# Side-chain mutations in a nanobody designed against a MerR family regulator

The target was a MerR family transcriptional regulator from an unclassified Arthrobacter, possibly a single domain of it: MRIGELARRAGVSTRALRYYEEQGLLTPARTTAGHRIYTEASLARVQLIQLLFTAGLSSRLLVRLLPAIDAKYLELDLVARLEAERARLAANISELQAAHRRLGVLLDISADPDDRECATTLD

The starting binder was a nanobody (VHH) of 121 residues: DVQLQESGGGSVQAGGSLTLSCTASGLIFFGSLMGWYRQAPGKERELIATIAYTGRTDYKDSVQGRFIITRDNTGDNTKSTVTLQMNRLKPEDTAVYYCNTVNAVSGRETWGQGTRVTVSS

Folding the sequences together gives this model.
């Protein structure tokens, strides 16, 4: 497929795809005429890049991470960086879970007026 | 490695429906792309639908609006199930249907053995 079809299928701009190429995150094949051609593997790669950006990883980190995954080897400083990112995500999850519980409490108060009325002692 | 098992094929009259299922087991990398291909007699295998790990779908024009691909990534990433709901089937949908997965890091593809769908007029 060409870059326009890849962009549409992946839900990104062609500018983003060219940026991924410039950073070494995405490597297109070439036709005999020298035109860029992309495959289903290209689509899978772009979707992975988007997922990792959503997790807060920088392009600079991804450039190191993707080849390391292929080689099935992570250097110690890369492991430490990933552990730090995971720890930050865990903290964010805890905060979001607490917020979710607080909204649940508020909704329960609103949905059960009898709990509010118990303080007034009515029957 | 990843192993794929397709099921749900069979024979149906035109206008009918079938549901195909594909279970990927072994190791499911969270960036994987899964999809369905089909090969009619005497024709080349063609991609008909894909679904990303995130749930984003894409369809070949000839099946758009009739086929629905869904994906369940439940558990600890040891299994992933993809379902293809095929509605308003036509005789031209007669083919062997193959499940496929693509590793987002290595680009390596894995294929199922295929399941036959026959649509009679």
């Amino acid at each position: 497929m060409r870059i326009g079809e890849l962009a549409r299928r992946a839900g990104v701009s062609t500018r983003a795809l060219r940026y991924y190429e410039e950073q070494g995150l995405l490597t297109p094949a070439r036709t005999t005429a020298g035109h860029r051609i992309y495959t289903e593997a290209s689509l899978a790669r772009v979707q992975l890049i988007q997922l990792l950006f959503t997790a807060g990883l920088s392009s600079r980190l991804l450039v190191r991470l993707l080849p390391a995954i292929d080689a099935k080897y992570l250097e110690l400083d890369l492991v430490a960086r990933l552990e730090a990112e995971r720890a930050r995500l865990a903290a964010n999850i805890s905060e979001l879970q607490a917020a979710h519980r607080r909204l649940g409490v508020l909704l329960d108060i609103s949905a059960d007026p009898d709990d509010r009325e118990c303080a007034t002692t009515l029957d | 490695d990843v192993q794929l098992q397709e099921s749900g094929g069979g024979s149906v009259q035109a206008g009918g429906s079938l549901t195909l299922s594909c279970t990927a087991s072994g190791l499911i990398f969270f960036g994987s792309l899964m999809g369905w291909y089909r090969q009619a007699p005497g024709k080349e295998r063609e991609l008909i639908a894909t679904i990303a790990y995130t749930g984003r779908t894409d369809y070949k024009d000839s099946v758009q609006g009739r086929f629905i691909i869904t994906r369940d990534n439940t558990g600890d990433n040891t299994k992933s199930t993809v379902t293809l709901q095929m509605n308003r089937l036509k005789p031209e949908d007669t083919a062997v249907y193959y499940c496929n997965t693509v590793n987002a890091v290595s680009g390596r593809e894995t294929w199922g053995q295929g399941t036959r769908v026959t649509v009679s007029s």

The site was almost entirely helical. On the target, R8 and R9 formed a positively charged patch next to A10 and G11. A helix running through E40, A41, L43, A44, R45, Q47, L48, L51 and L52 offered small and hydrophobic side chains among polar ones, and L66, I69 and D70 lay alongside it. The nanobody addressed the arginine patch with CDR2, the central helix with all three CDRs, and I69 and D70 with CDR3.

All structures and outcomes described here were computed, and no binding was measured. Residues are numbered sequentially along each chain, without an antibody numbering scheme. Each mutant was built on, and compared with, the parent sequence, meaning the best design up to that point.

## 1. A104Y/V105T

Mutant A104Y/V105T showed greatly diminished predicted binding to the target. In the parent, CDR3 residue A104 rested against target A44 and L48, while V105 lay against target I69 and D70. Both made backbone hydrogen bonds to target R45.

The mutant could not be placed reliably on the target, so its contacts were unknown. Tyrosine may have been too large for the space around the alanine, and threonine put a hydroxyl in place of a methyl at a partly hydrophobic contact. Either mutation could have been responsible.

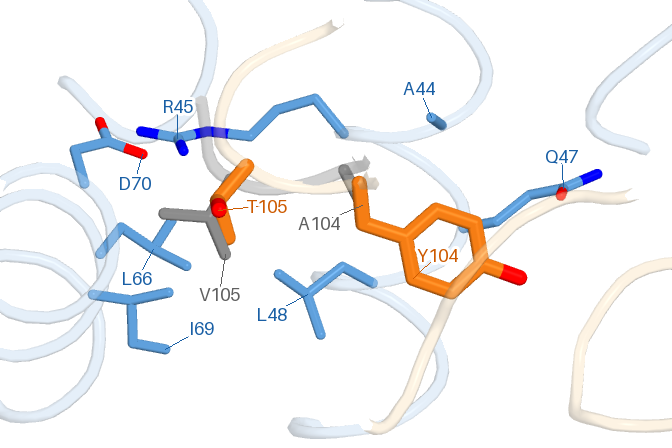
A104Y/V105T near target A44, R45, L48, I69 and D70, with old side chains in gray, new ones in orange and target residues in blue. Throughout, dashed lines are the polar contacts of just the one model drawn; the text follows the consensus of the predictions, so the two can differ.

## 2. S106D

Variant S106D, modelled against the target, gave a loss in affinity. The binder's S106, in CDR3, had only grazed target D70, and the mutant had no dependable binding orientation. Aspartate would have brought a negative charge close to another carboxylate, making repulsion a plausible cause. A residue that contributes little contact can still be restricted by the charge of its neighbours.

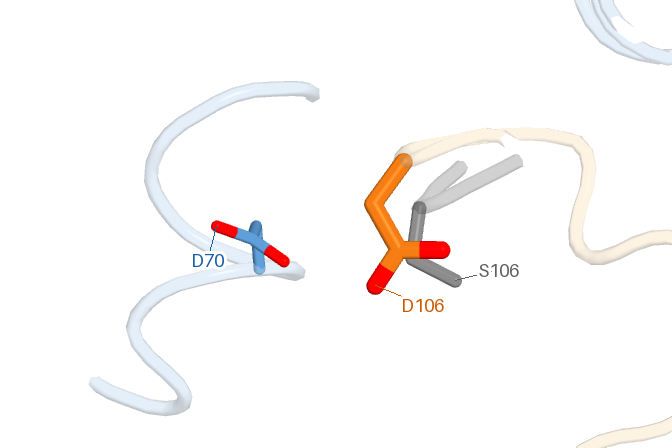
S106D beside target D70.

## 3. T50E/V102Q

The T50E/V102Q variant's predicted affinity for the target decreased sharply. In the parent, T50 of CDR2 formed a hydrogen bond to target R9, and V102 of CDR3 sat against target E40, A41 and A44.

No convincing complex emerged for the mutant. Glutamate might seem a natural partner for arginine, but it is much longer than threonine and could also have been repelled by target E40. Glutamine replaced a compact hydrophobic group with a longer, polar one. The two effects could not be separated.

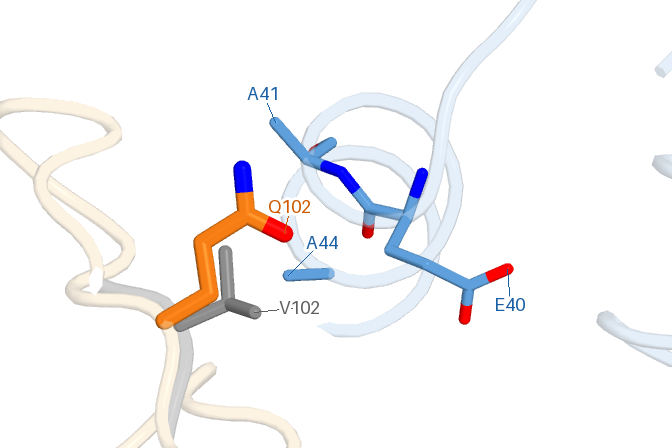
V102Q, superimposed on the parent's pose, with target E40, A41 and A44.

## 4. T50V

For T50V, the direction of predicted binding was steeply downward. Valine has nearly the shape of threonine but lacks the hydroxyl, so its side chain could not maintain a hydrogen bond to target R9. The mutant's position on the target was left uncertain.

This single mutation suggested that the hydroxyl mattered and that shape alone was insufficient. It was also consistent with mutant 3, in which the short hydroxyl-bearing side chain had likewise been lost.

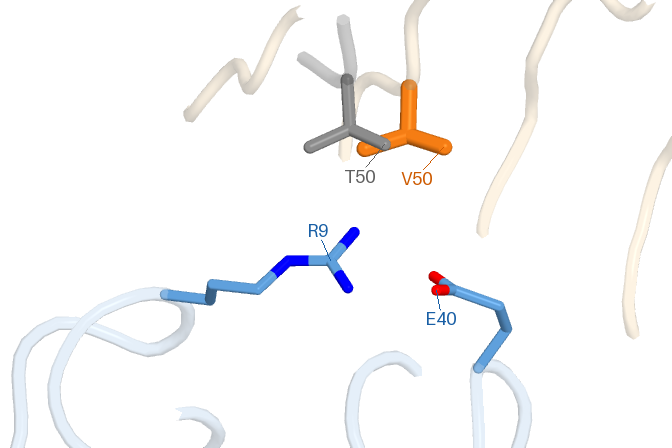
T50V with target R9 and E40.

## 5. R56D/V102Y

In the R56D/V102Y variant, predicted recognition of the target was far poorer. The parent's R56, in CDR2, made hydrogen bonds to the backbone of target R8 and R9 and lay against R9 and A10.

Aspartate complements the charge of those arginines, but it has neither the reach nor the donor groups to bond to backbone carbonyls. Meanwhile, tyrosine at binder position 102 may have crowded target A41 and A44. With two mutations and no trustworthy model of the complex, both explanations remained open.

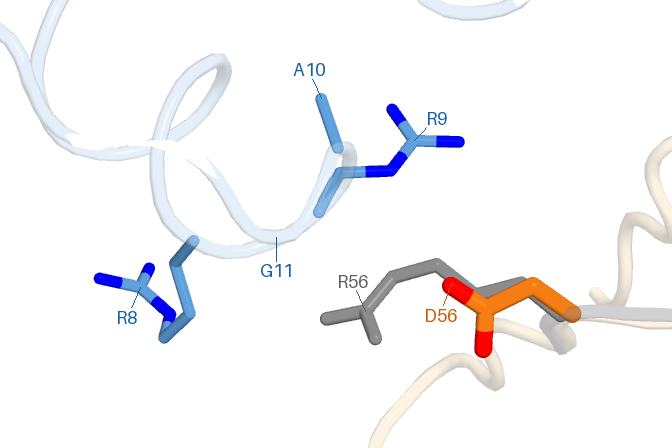
R56D, superimposed on the parent's pose, with target R8, R9, A10 and G11.

## 6. A52V/V102F

Mutant A52V/V102F was predicted to bind the target far more weakly, and it found no well-defined orientation. In the parent, A52 of CDR2 fitted against target Q47.

Both mutations added hydrophobic bulk, which helps only where there is room for it. Position 102 faced alanines, whose short side chains let a partner approach the helix backbone closely, so a ring there may have held the proteins apart. Every replacement of V102 so far had been larger, but each came with a second mutation that could equally have caused the loss.

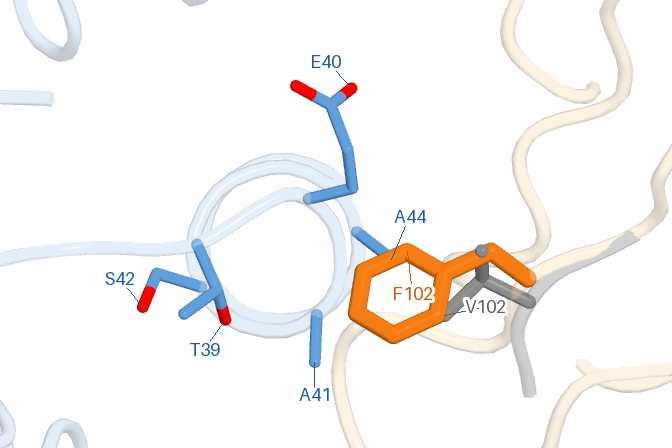
V102F, superimposed on the parent's pose, with target E40, A41 and A44.

## 7. F29D/V105Y

Variant F29D/V105Y, modelled against the target, suffered a large loss in affinity. The parent's F29, in CDR1, leaned on target L48, and V105 covered target I69 and D70.

Aspartate next to a leucine would give up a hydrophobic contact and risk burying an unpaired charge. Tyrosine at 105 may have been too large or too polar for its surroundings. The mutant gave no reliable complex in which to examine either idea.

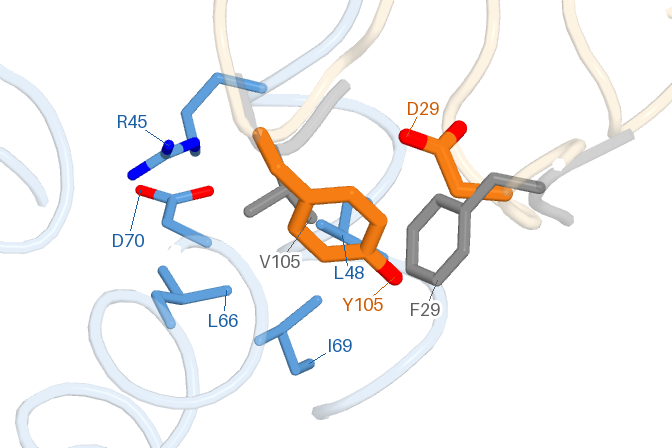
F29D/V105Y with target R45, L48, L66, I69 and D70.

## 8. R56T/A104W

The R56T/A104W variant's computed affinity for the target fell a long way, and its placement was unresolved. Threonine was probably too short to reproduce the bonds from binder R56 to the backbone of target R8 and R9. Tryptophan put the largest side chain where binder A104 had nestled against target A44 and L48. The result echoed mutants 1 and 5, although neither position had been changed alone.

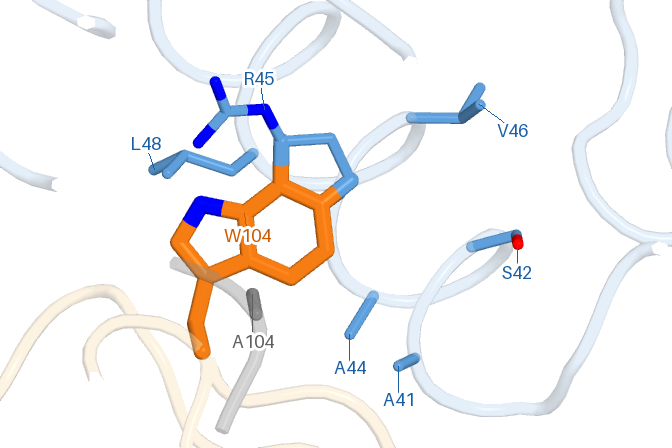
A104W with target A41, A44, R45 and L48.

## 9. Y53R

For Y53R, predicted binding to the target moved strongly downward. The binder's Y53, in CDR2, made only marginal contact with target L51, and the mutant lacked a credible bound arrangement. Such a light contact did not explain so large an effect. The ring may have supported the loop's shape, or a positive charge may have been unwelcome beside the leucine.

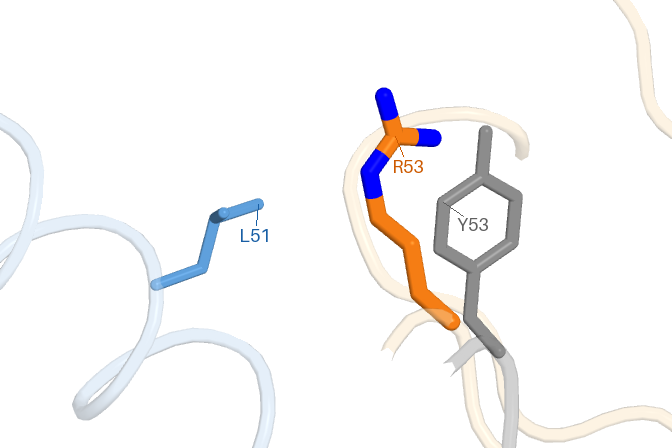
Y53R beside target L51.

## 10. D58L/S106Y

In the D58L/S106Y variant, recognition of the target was predicted to be much poorer. The parent's D58, in CDR2, lay against target R9 and formed a salt bridge with it, which leucine could not do. Tyrosine at 106 added bulk at the edge of the interface near target D70.

No dependable complex was obtained. Loss of the charge pair was a reasonable explanation, but S106Y could also have contributed. The starting design was still the parent sequence.

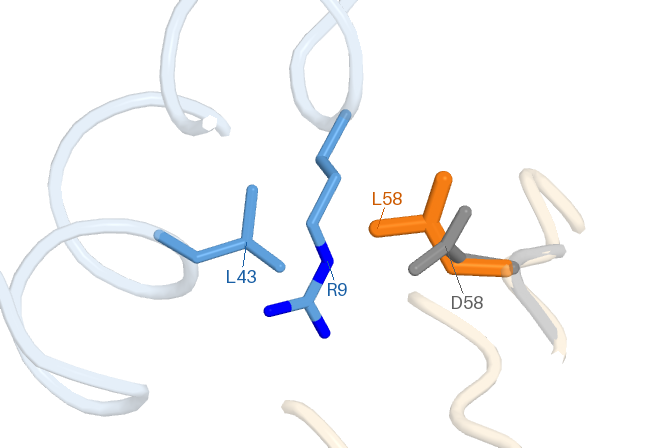
D58L, superimposed on the parent's pose, with target R9 and L43.

## 11. G31A/V105I

Mutant G31A/V105I showed enhanced predicted binding to the target. In CDR1, G31 had only brushed target A44 and L48, whereas the new alanine packed against L48. In CDR3, I105 kept the backbone hydrogen bond to target R45 and the contacts with I69 and D70, and it also reached L48 and L66.

Each mutation added a single carbon facing hydrophobic surface, and probably filled space without crowding it. Unlike the threonine and tyrosine tried at 105, isoleucine stayed wholly aliphatic. The gain could not be assigned to either mutation alone, and both were carried into the new parent sequence.

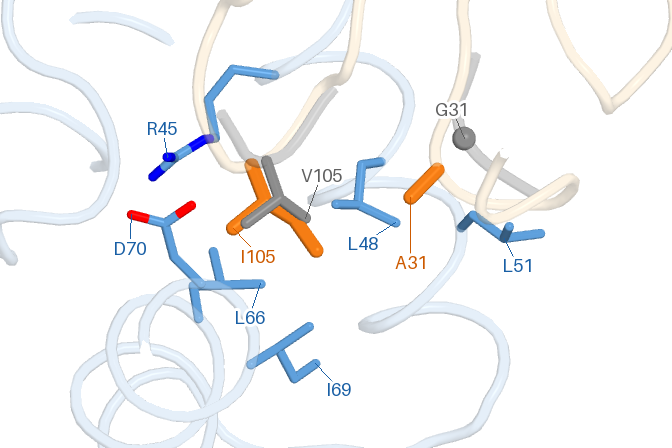
G31A/V105I with target R45, L48, L66, I69 and D70.

## 12. T54M

Variant T54M, modelled against the target, showed essentially no change in affinity. In the current parent, T54 of CDR2 made only glancing contact with target L51, while the longer methionine settled against it. The added packing may have been offset by the cost of ordering a flexible side chain. The mutation was not retained.

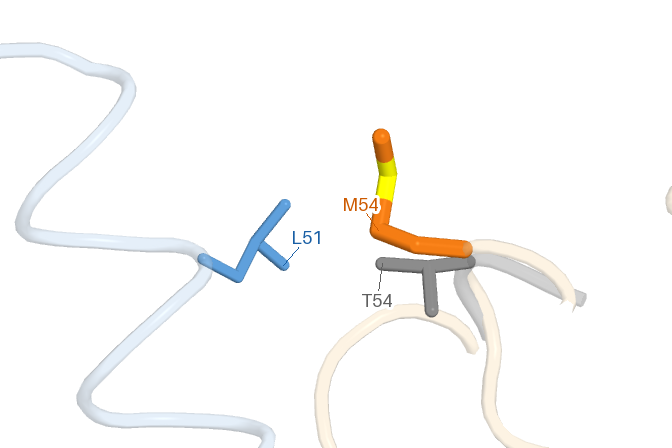
T54M beside target L51.

## 13. D58E

The D58E variant's predicted affinity for the target decreased. In the current parent, binder D58 formed salt bridges with both R8 and R9 of the target. Glutamate kept the bridge and packing with R9 but lost the bridge to R8.

Elsewhere, binder F30 lost contact with target L48, and binder framework residue L47 with target E40. The extra methylene may therefore have shifted the whole nanobody slightly. Conserving the charge was not enough, and D58 stayed.

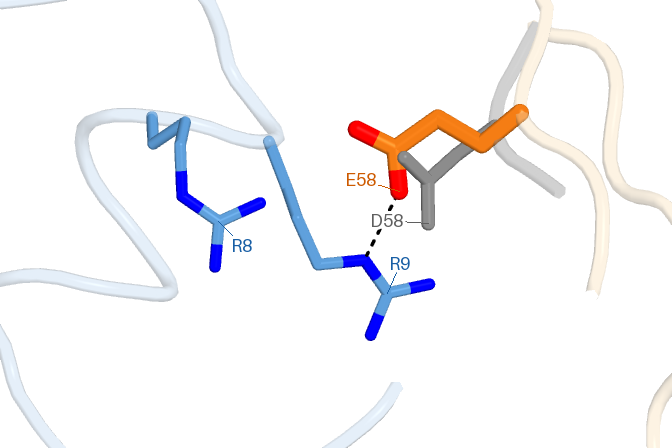
D58E with target R8 and R9.

## 14. A52S

For A52S, the direction of predicted binding was upward. The binder's A52 had packed against target Q47, yet serine touched it only lightly, so the contacts did not account for the gain. A small polar side chain may have suited the glutamine's surroundings or steadied CDR2, although no hydrogen bond to the target appeared. This reading also fitted the loss with A52V/V102F. S52 joined A31 and I105 in the parent sequence.

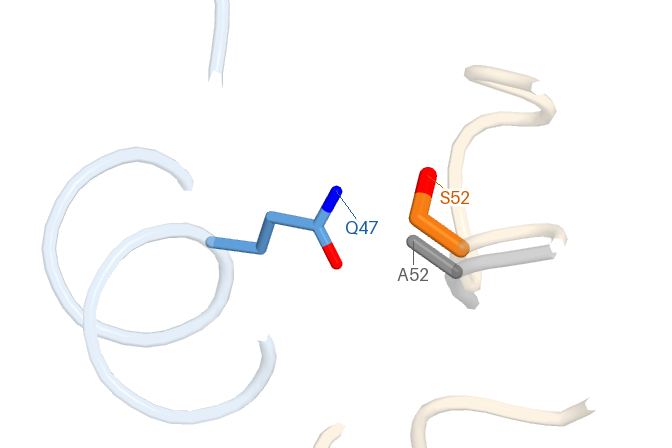
A52S beside target Q47.

## 15. D58P

In the D58P variant, predicted recognition of the target was far poorer, and no reliable complex was found. Proline removed the carboxylate that paired with target R8 and R9, and it may also have distorted the binder's backbone. Together with the leucine and glutamate mutants, this suggested that position 58 needed a negative charge at aspartate's length. The parent sequence was unchanged.

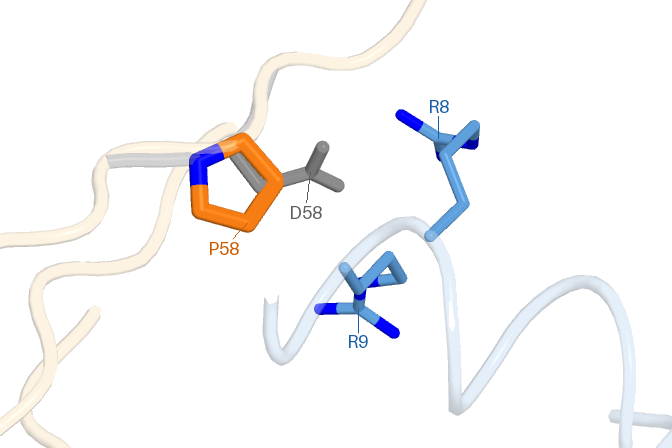
D58P, superimposed on the parent's pose, with target R8 and R9.

## The final design and what the target favored

The best design overall was G31A/A52S/V105I: DVQLQESGGGSVQAGGSLTLSCTASGLIFFASLMGWYRQAPGKERELIATISYTGRTDYKDSVQGRFIITRDNTGDNTKSTVTLQMNRLKPEDTAVYYCNTVNAISGRETWGQGTRVTVSS

It was predicted to bind far better than the starting design, although confidence in its modelled interface was only moderate.

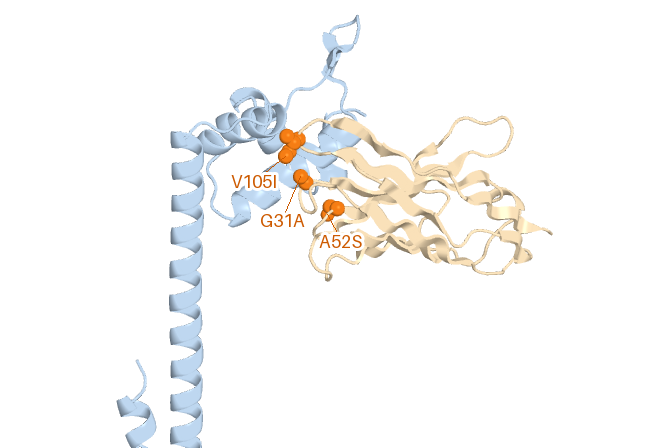
The whole final complex, with the target in pale blue, the binder in pale orange and the side chains that differ from the start as orange spheres.

At the target's arginine patch, the predictions favored precisely sized polar groups on the binder: the T50 hydroxyl for R9 and the D58 carboxylate for R8 and R9. Binder R56 bonded to the backbone there, though its importance was never tested alone.

Along the central helix, they favored close hydrophobic packing. Binder L33, L47, V102 and A104 covered the stretch from target E40 to L48, while F30, A31 and Y53 met target L48 and L51. Binder I105 extended this surface to target L66 and I69, and the backbone at 104 and 105 held target R45. Serine was preferred at binder position 52, near target Q47.

The predictions argued against removing the hydroxyl at binder position 50, lengthening or removing the acid at 58, and placing arginine at 53 or aspartate at 106. Aromatic rings at 102, 104 and 105 also looked unpromising, though that evidence came only from double mutants. The modelled gains came from very small additions that left the polar anchors in place.